The starting design is a 125-residue nanobody with no settled position on its target: the model cannot place it with confidence. The target is a Bacterial toxin 50 domain-containing protein, possibly a single domain of it. All structures and binding effects here are computed, and experiments might show something different.

Target sequence: MDRKGGETVVGHALQKHAGRNPDIWGKVKGGPDQINQMALKHLQEILDAPGEFHRVKNPRGIEFLEKKLSDGRGVRLNLDGTFKGFIDQ

Starting nanobody: DVQLVESGGGLVQPGGSLRLSCAASGRGRRPPNMGWFRQAPGKAREFVVAINIAGITEDAVSLEGRFTISRDNAKNTVYLQINSLRPEDTAVYYCASVAVFLGGRRPEPSNYDYWGQGTLVTVSS

Structure prediction before any mutation:
């Protein structure tokens, strides 16, 4: 657990998604603090961009909120409003 | 940058009811997480109730269900219905929002990024 429960989680999510889709997220570089800062920047850009969160359901019926940008970046939240992860296509 | 504007405060007698509104505007036009807090004179800001964009709510247990939140996503507005008003409900009521909780909880005011100016509710006979 981190100090606010989310800073290293967001950095880890970026590292995972940038590893699979560097054309969407860019290549991550630097130490943990730099990666966390890059991840927070991506998160803020997605949240600030035009567009809406949509309620989505996985095949097991578990529901999330998703917002996806035309550039391929997106974010998934749990229904309680907490960060779940990044999404990309 | 989200702007929040509360309205609907005023003077009411004990046992009365009020409906407060909070209109949100600006970047990210539908904040996913919104809540109501209140601050009585000389007291800390306290949690009243919160709602997310999916309609899932959480309320302060000590308020005994007298405070009900709802939202109208088309109008980007949340409402606070206050019933059976008591003199101890006298406070400035604040609307707050946050796009995402990164490990914090809904009742904690430090987890909210944007705040309205407040609307005064006075309950007196």
């Amino acid at each position: 657990m981190d100090r606010k429960g989310g800073e290293t989680v967001v950095g880890h999510a970026l590292q995972k998604h940038a590893g699979r889709n560097p054309d969407i997220w860019g290549k991550v570089k630097g130490g943990p603090d730099q990666i966390n800062q890059m991840a927070l920047k991506h998160l803020q850009e997605i949240l600030d961009a035009p567009g809406e969160f949509h309620r989505v359901k996985n095949p097991r019926g578990i529901e999330f909120l998703e917002k996806k940008l035309s550039d391929g970046r997106g974010v998934r939240l749990n229904l309680d409003g907490t960060f779940k992860g990044f999404i990309d296509q | 940058d989200v702007q929040l504007v509360e309205s609907g405060g005023g003077l009411v007698q004990p046992g009365g009811s009020l409906r407060l509104s909070c209109a949100a505007s600006g970047r990210g036009r539908r904040p996913p997480n919104m809540g109501w807090f209140r601050q009585a004179p000389g007291k800390a800001r306290e949690f009243v109730v919160a709602i997310n964009i999916a309609g899932i709510t959480e309320d302060a247990v000590s308020l005994e269900g007298r405070f009900t939140i709802s939202r109208d996503n088309a109008k980007n507005t949340v409402y606070l219905q206050i019933n059976s008003l008591r003199p101890e409900d006298t406070a400035v009521y604040y609307c707050a929002s946050v796009a995402v909780f990164l490990g914090g909880r809904r009742p904690e005011p430090s987890n909210y990024d944007y705040w309205g100016q407040g609307t005064l509710v006075t309950v007196s006979s």

Residues are numbered sequentially along each chain, not by an antibody scheme. Each round makes substitutions in the nanobody's binding loops (CDRs) and is compared with the baseline, the best design so far.

## Round 1: position 52

The CDR2 substitution p.Asn52Gly is predicted to leave binding about the same. Gly52 makes no lasting contact with the target, so removing the amide side chain brings no evident gain. The starting design remains the baseline.

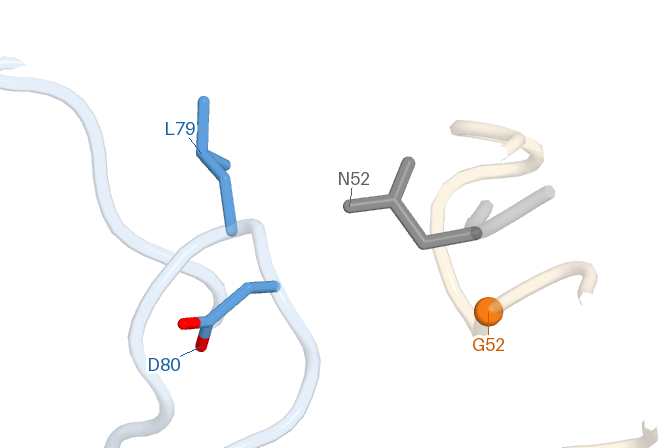
The p.Asn52Gly site with target Leu79 and Asp80, showing the old side chain in gray, the new in orange and target residues in blue. Here and below, any dashes link polar atoms that lie close in one sampled model; the text goes by what most predictions agree on, which may be fewer bonds.

## Round 2: positions 28 and 103

With p.Gly28Ile + p.Gly103Ser, predicted binding is essentially unchanged. These add a branched hydrocarbon to CDR1 and a small hydroxyl group to CDR3, but the nanobody's placement stays uncertain. Neither is kept.

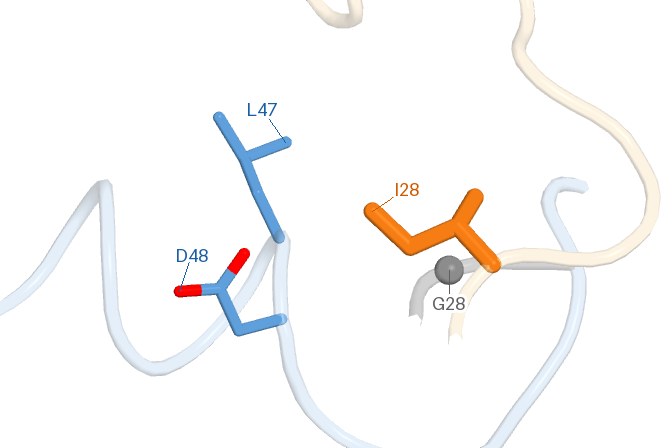
The p.Gly28Ile substitution with target Leu47 and Asp48.

## Round 3: position 52

The substitution p.Asn52Phe is predicted to strengthen binding. Where the asparagine design has no reliable placement, Phe52 rests against Asp80 in a target loop. A broad ring may give CDR2 a packing surface that neither asparagine nor glycine supplies. This variant becomes the baseline.

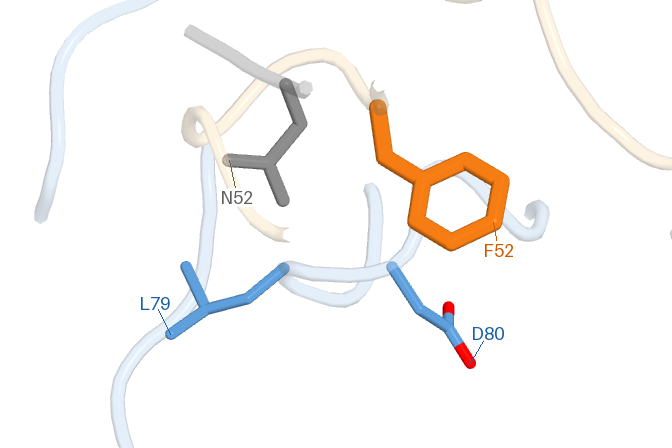
The p.Asn52Phe substitution with target Leu79 and Asp80.

## Round 4: position 101

In CDR3, p.Phe101Thr is predicted to weaken binding greatly. Phe101 packs against target Gly81 and Thr82, while its backbone hydrogen-bonds to the backbones of Gly81 and Phe83. With threonine, the complex is no longer well defined. Threonine has the same backbone groups, so the ring's packing probably helps hold them in register. Phe101 stays.

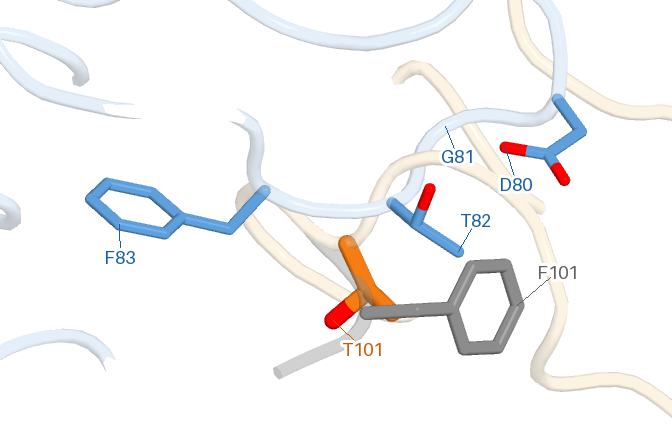
The p.Phe101Thr variant laid onto the earlier pose, with target Asp80, Gly81, Thr82 and Phe83.

## Round 5: position 30

Predicted binding hardly changes with p.Arg30Lys in CDR1. Arg30 has no persistent partner in this baseline, whereas Lys30 forms a salt bridge with target Glu52. Both side chains are positive, and an exposed ion pair may barely repay the cost of displacing water. Arg30 is retained.

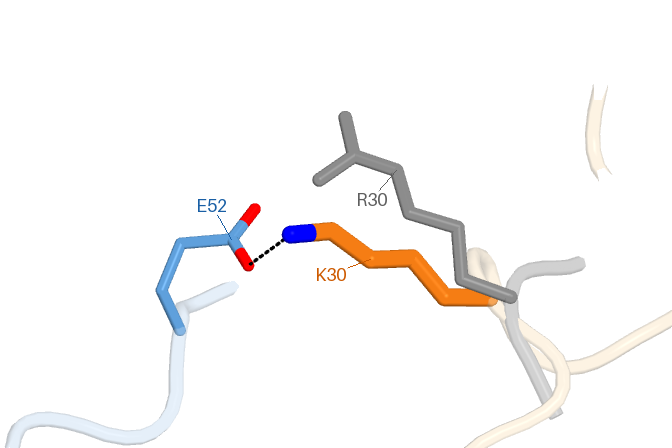
The p.Arg30Lys substitution with target Glu52.

## Round 6: positions 102 and 103

The CDR3 pair p.Leu102Tyr + p.Gly103Leu is predicted to bind far more weakly. In the baseline, Leu102 lies against target Phe83 and Gly103 grazes target Met1; the variant cannot be placed reliably. Both side chains grow, which may crowd the interface, but this round cannot separate their effects. Both are dropped.

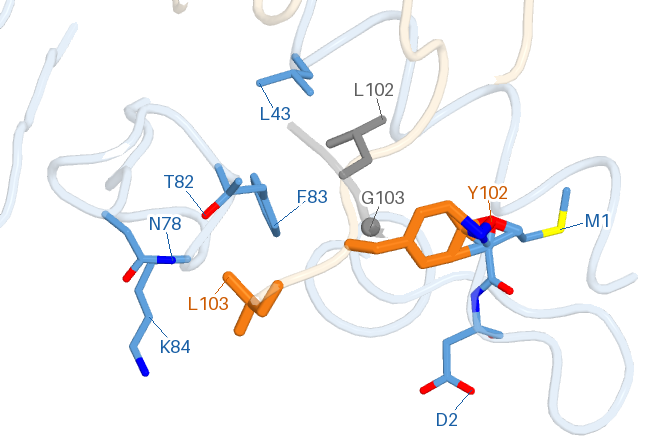
The p.Leu102Tyr + p.Gly103Leu pair with target residues including Met1, Thr82 and Phe83.

## Round 7: positions 52 and 99

Together, p.Phe52Asn + p.Ala99Pro are predicted to weaken binding. Phe52's packing on target Asp80 and the light touch of CDR3 Ala99 on target Leu47 give way to an uncertain placement. Undoing round 3 plausibly contributes, though proline's share is unresolved here. The baseline stands.

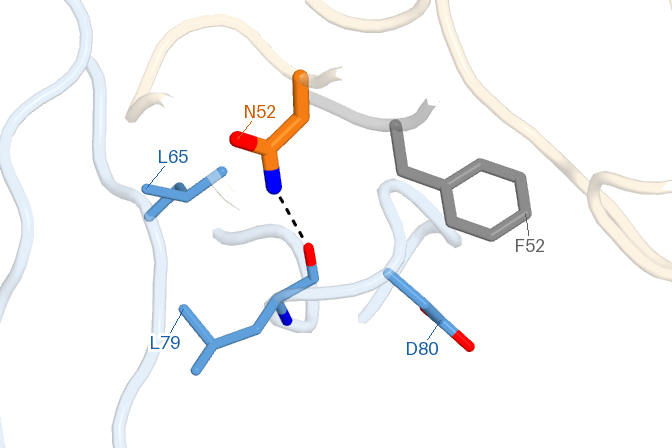
The p.Phe52Asn substitution with target Leu65, Leu79 and Asp80.

## Round 8: position 103

On its own, p.Gly103Leu is predicted to weaken binding sharply. Glycine only brushes target Met1, yet with leucine the model loses a dependable pose, suggesting that hydrophobic bulk fits poorly here. This substitution could suffice to explain round 6, leaving the effect of Tyr102 unknown. It is discarded.

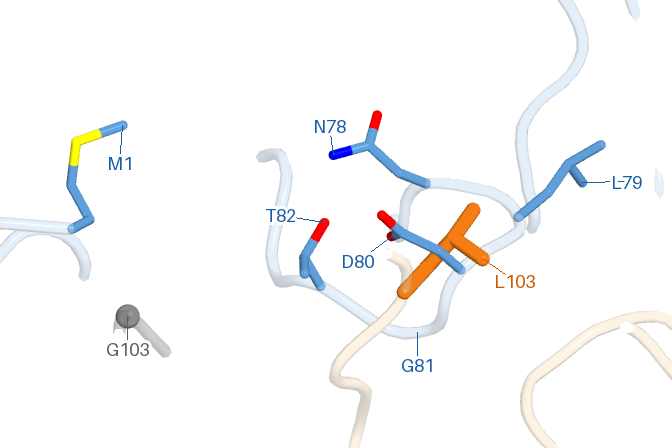
The p.Gly103Leu variant laid onto the earlier pose, with target Met1 and the stretch from Asn78 to Thr82.

## Round 9: position 103

The p.Gly103Asn variant is predicted to bind more tightly. A faint contact with target Met1 is exchanged for one with target Thr82, too little to explain the gain. Asparagine is polar and adopts backbone turns often occupied by glycine, so it may suit this loop better than leucine does. Asn103 joins Phe52 in the baseline.

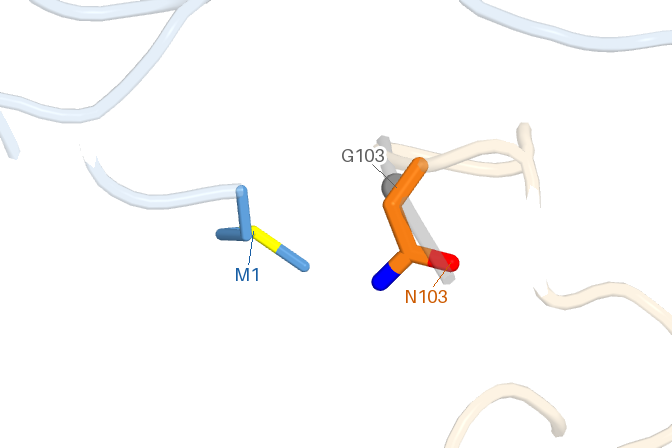
The p.Gly103Asn substitution with target Met1.

## Round 10: position 99

The substitution p.Ala99Val is predicted to weaken binding. Val99 packs against Leu47 on a target helix, which alanine only skims, but the salt bridge between nanobody Arg27 and target Asp48 disappears. The larger side chain may shift how the loops sit. Ala99 is kept.

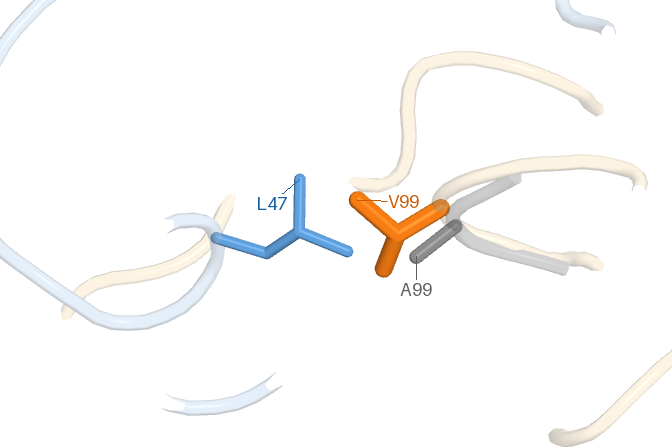
The p.Ala99Val substitution with target Leu47.

## Round 11: position 99

Alone, p.Ala99Pro gives a design predicted to bind more weakly. Alanine's slight contact with target Leu47 is lost, and proline finds no stable replacement. Its ring restricts the backbone and removes an amide hydrogen, which could distort CDR3. The baseline is unchanged.

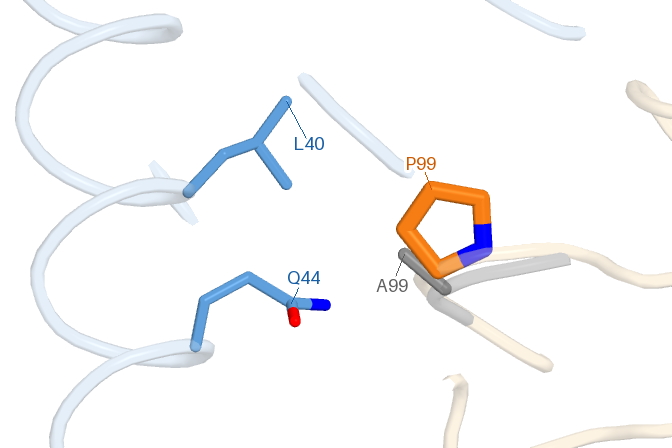
The p.Ala99Pro site, with the old binder laid onto the new pose, and target Leu40 and Gln44.

## Round 12: position 58

In CDR2, p.Glu58Tyr is predicted to weaken binding. Neither the acid nor the aromatic ring that replaces it engages the target consistently, so contacts do not explain the loss. Glu58 remains.

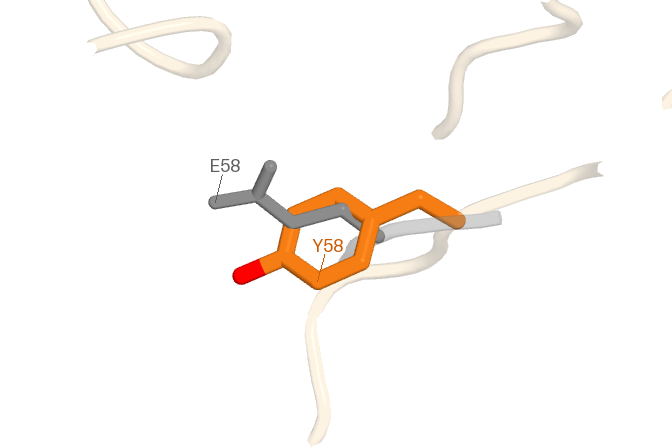
The p.Glu58Tyr substitution, with no target residue close enough to draw.

## Round 13: position 31

The CDR1 substitution p.Pro31Asn is predicted to strengthen binding. Neither residue keeps contact with the target, and nanobody Arg27 even loses its salt bridge to target Asp48. Contacts offer no explanation, though removing proline may let the loop settle differently. Asn31 enters the baseline.

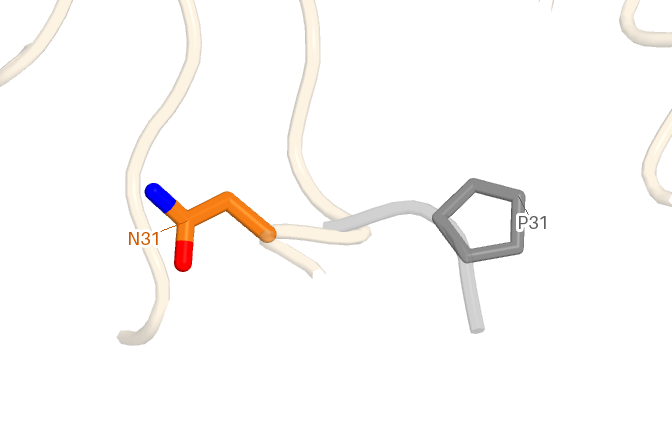
The p.Pro31Asn site, with the old binder laid onto the new pose and no target residue near enough to draw.

## Round 14: position 99

On the Asn31 baseline, p.Ala99Val is predicted to weaken binding severely. Valine presses on both Leu43 and Leu47 of the target helix, where alanine just reaches Leu47. The Arg27 bridge is already absent, so its loss cannot be the cause this time; added bulk seems more likely. Valine is not kept.

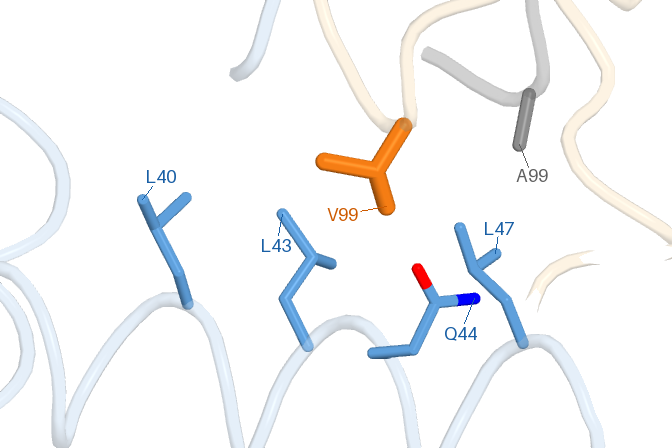
The p.Ala99Val substitution with target Leu40, Leu43, Gln44 and Leu47.

## Round 15: position 99

With p.Ala99Tyr, the nanobody is predicted to bind more weakly. Tyrosine turns alanine's glancing contact with target Leu47 into packing and hydrogen-bonds to that residue's backbone. Accommodating the ring apparently costs more than these interactions return. Ala99 stays.

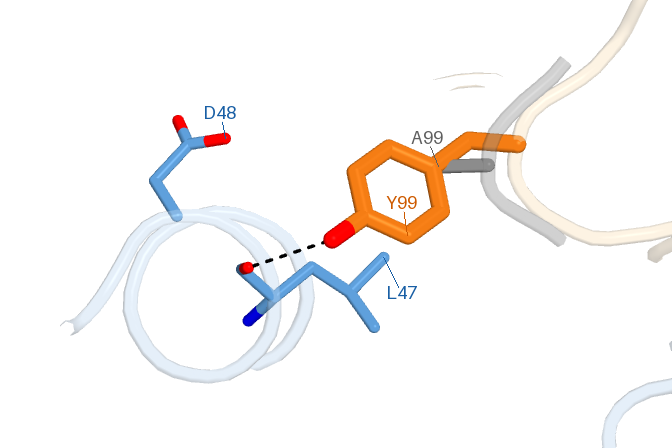
The p.Ala99Tyr substitution with target Leu47 and Asp48.

## Round 16: positions 108 and 113

In CDR3, p.Glu108Asp + p.Asp113Gly are predicted to strengthen binding. Neither position holds a target contact before or after. Elsewhere, nanobody Leu102 gains packing on target Met1, while nanobody Val100 leaves target Leu77. The loop may be reseating, or one less negative charge may suit this acid-rich site, but neither substitution can be credited separately. Both are carried forward.

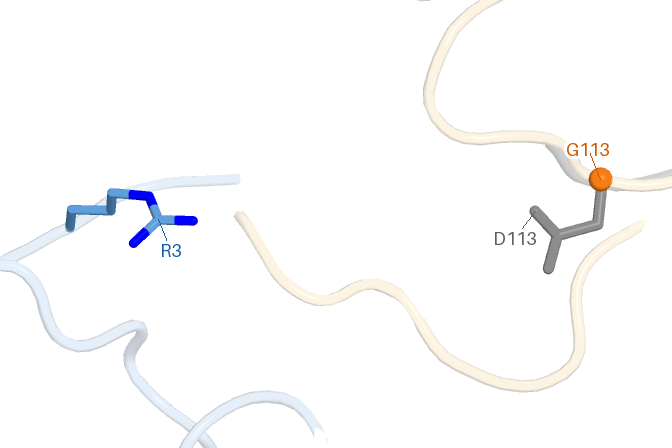
The p.Asp113Gly substitution with target Arg3.

## Round 17: position 103

The p.Asn103Trp variant is predicted to bind much more weakly. Asparagine lightly touches target Asp2 and Thr82, whereas tryptophan packs against target Arg3. Nanobody Ala54 loses its backbone hydrogen bond to target Leu79, and nanobody Leu102 and Arg106 lose their packing on target Met1 and Thr82, respectively. The large ring seems to dislodge both CDR2 and CDR3. Asn103 is retained.

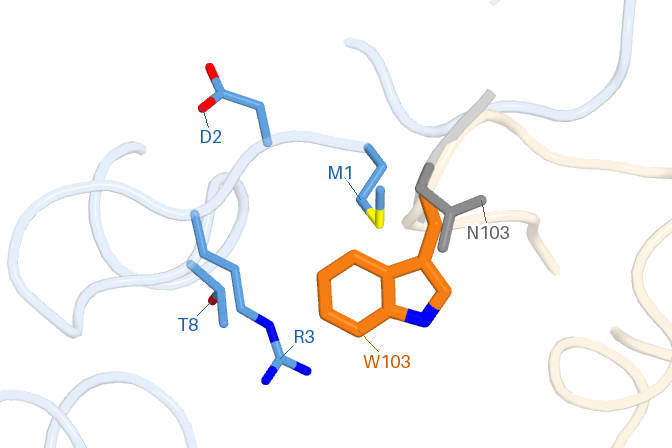
The p.Asn103Trp substitution with target Met1, Asp2, Arg3 and Thr8.

## The resulting design and its site

The best design is that of round 16, carrying p.Pro31Asn + p.Asn52Phe + p.Gly103Asn + p.Glu108Asp + p.Asp113Gly. It is predicted to bind far more tightly than the start, with a confidently modelled interface.

Final nanobody: DVQLVESGGGLVQPGGSLRLSCAASGRGRRNPNMGWFRQAPGKAREFVVAIFIAGITEDAVSLEGRFTISRDNAKNTVYLQINSLRPEDTAVYYCASVAVFLNGRRPDPSNYGYWGQGTLVTVSS

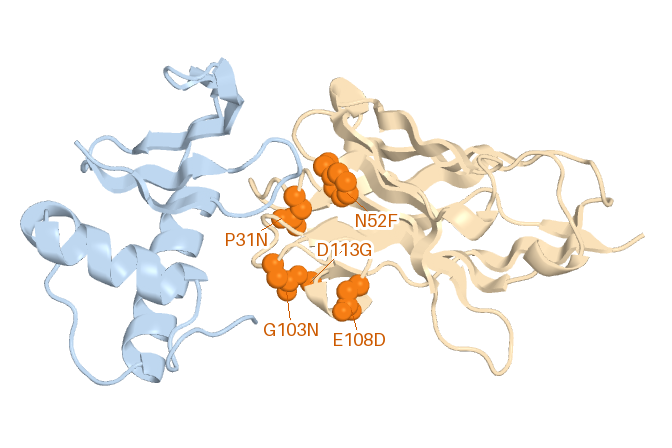
The whole final complex, with the target pale blue, the nanobody pale orange and side chains differing from the start as orange spheres.

The predictions favor a binder that grips the target loop from Leu79 to Phe83 with both backbone hydrogen bonds and packing. Nanobody Ala54 bonds to the backbone of Leu79, and Phe101 to those of Gly81 and Phe83. Aromatic rings are preferred to the smaller residues tried at nanobody positions 52 and 101, where they cover target Asp80 and Gly81–Thr82, respectively.

Nonpolar side chains extend this grip: nanobody Ile53 lies on target Phe53 and Leu65, Ala54 and Ile56 on Leu79, Val100 on Leu47 and Phe83, and Leu102 on Met1. Positive residues meet the target's acids, with nanobody Arg29 pairing with Asp48, Arg30 with Glu52, Arg105 with Asp2 and Arg106 with Asp80. Most of these contacts are not tested individually, and lysine does about as well as arginine at position 30.

The predictions also favor a small alanine at nanobody position 99, facing the target helix, and a compact, polar asparagine at 103. They argue against valine, proline or tyrosine at 99, leucine or tryptophan at 103, and tyrosine at 58. Asn31 and the Asp108–Gly113 pair are favored without steady target contacts, perhaps through loop shape. On this target, added bulk is best avoided wherever it might unsettle the loops that carry the interface, even when it makes a new contact.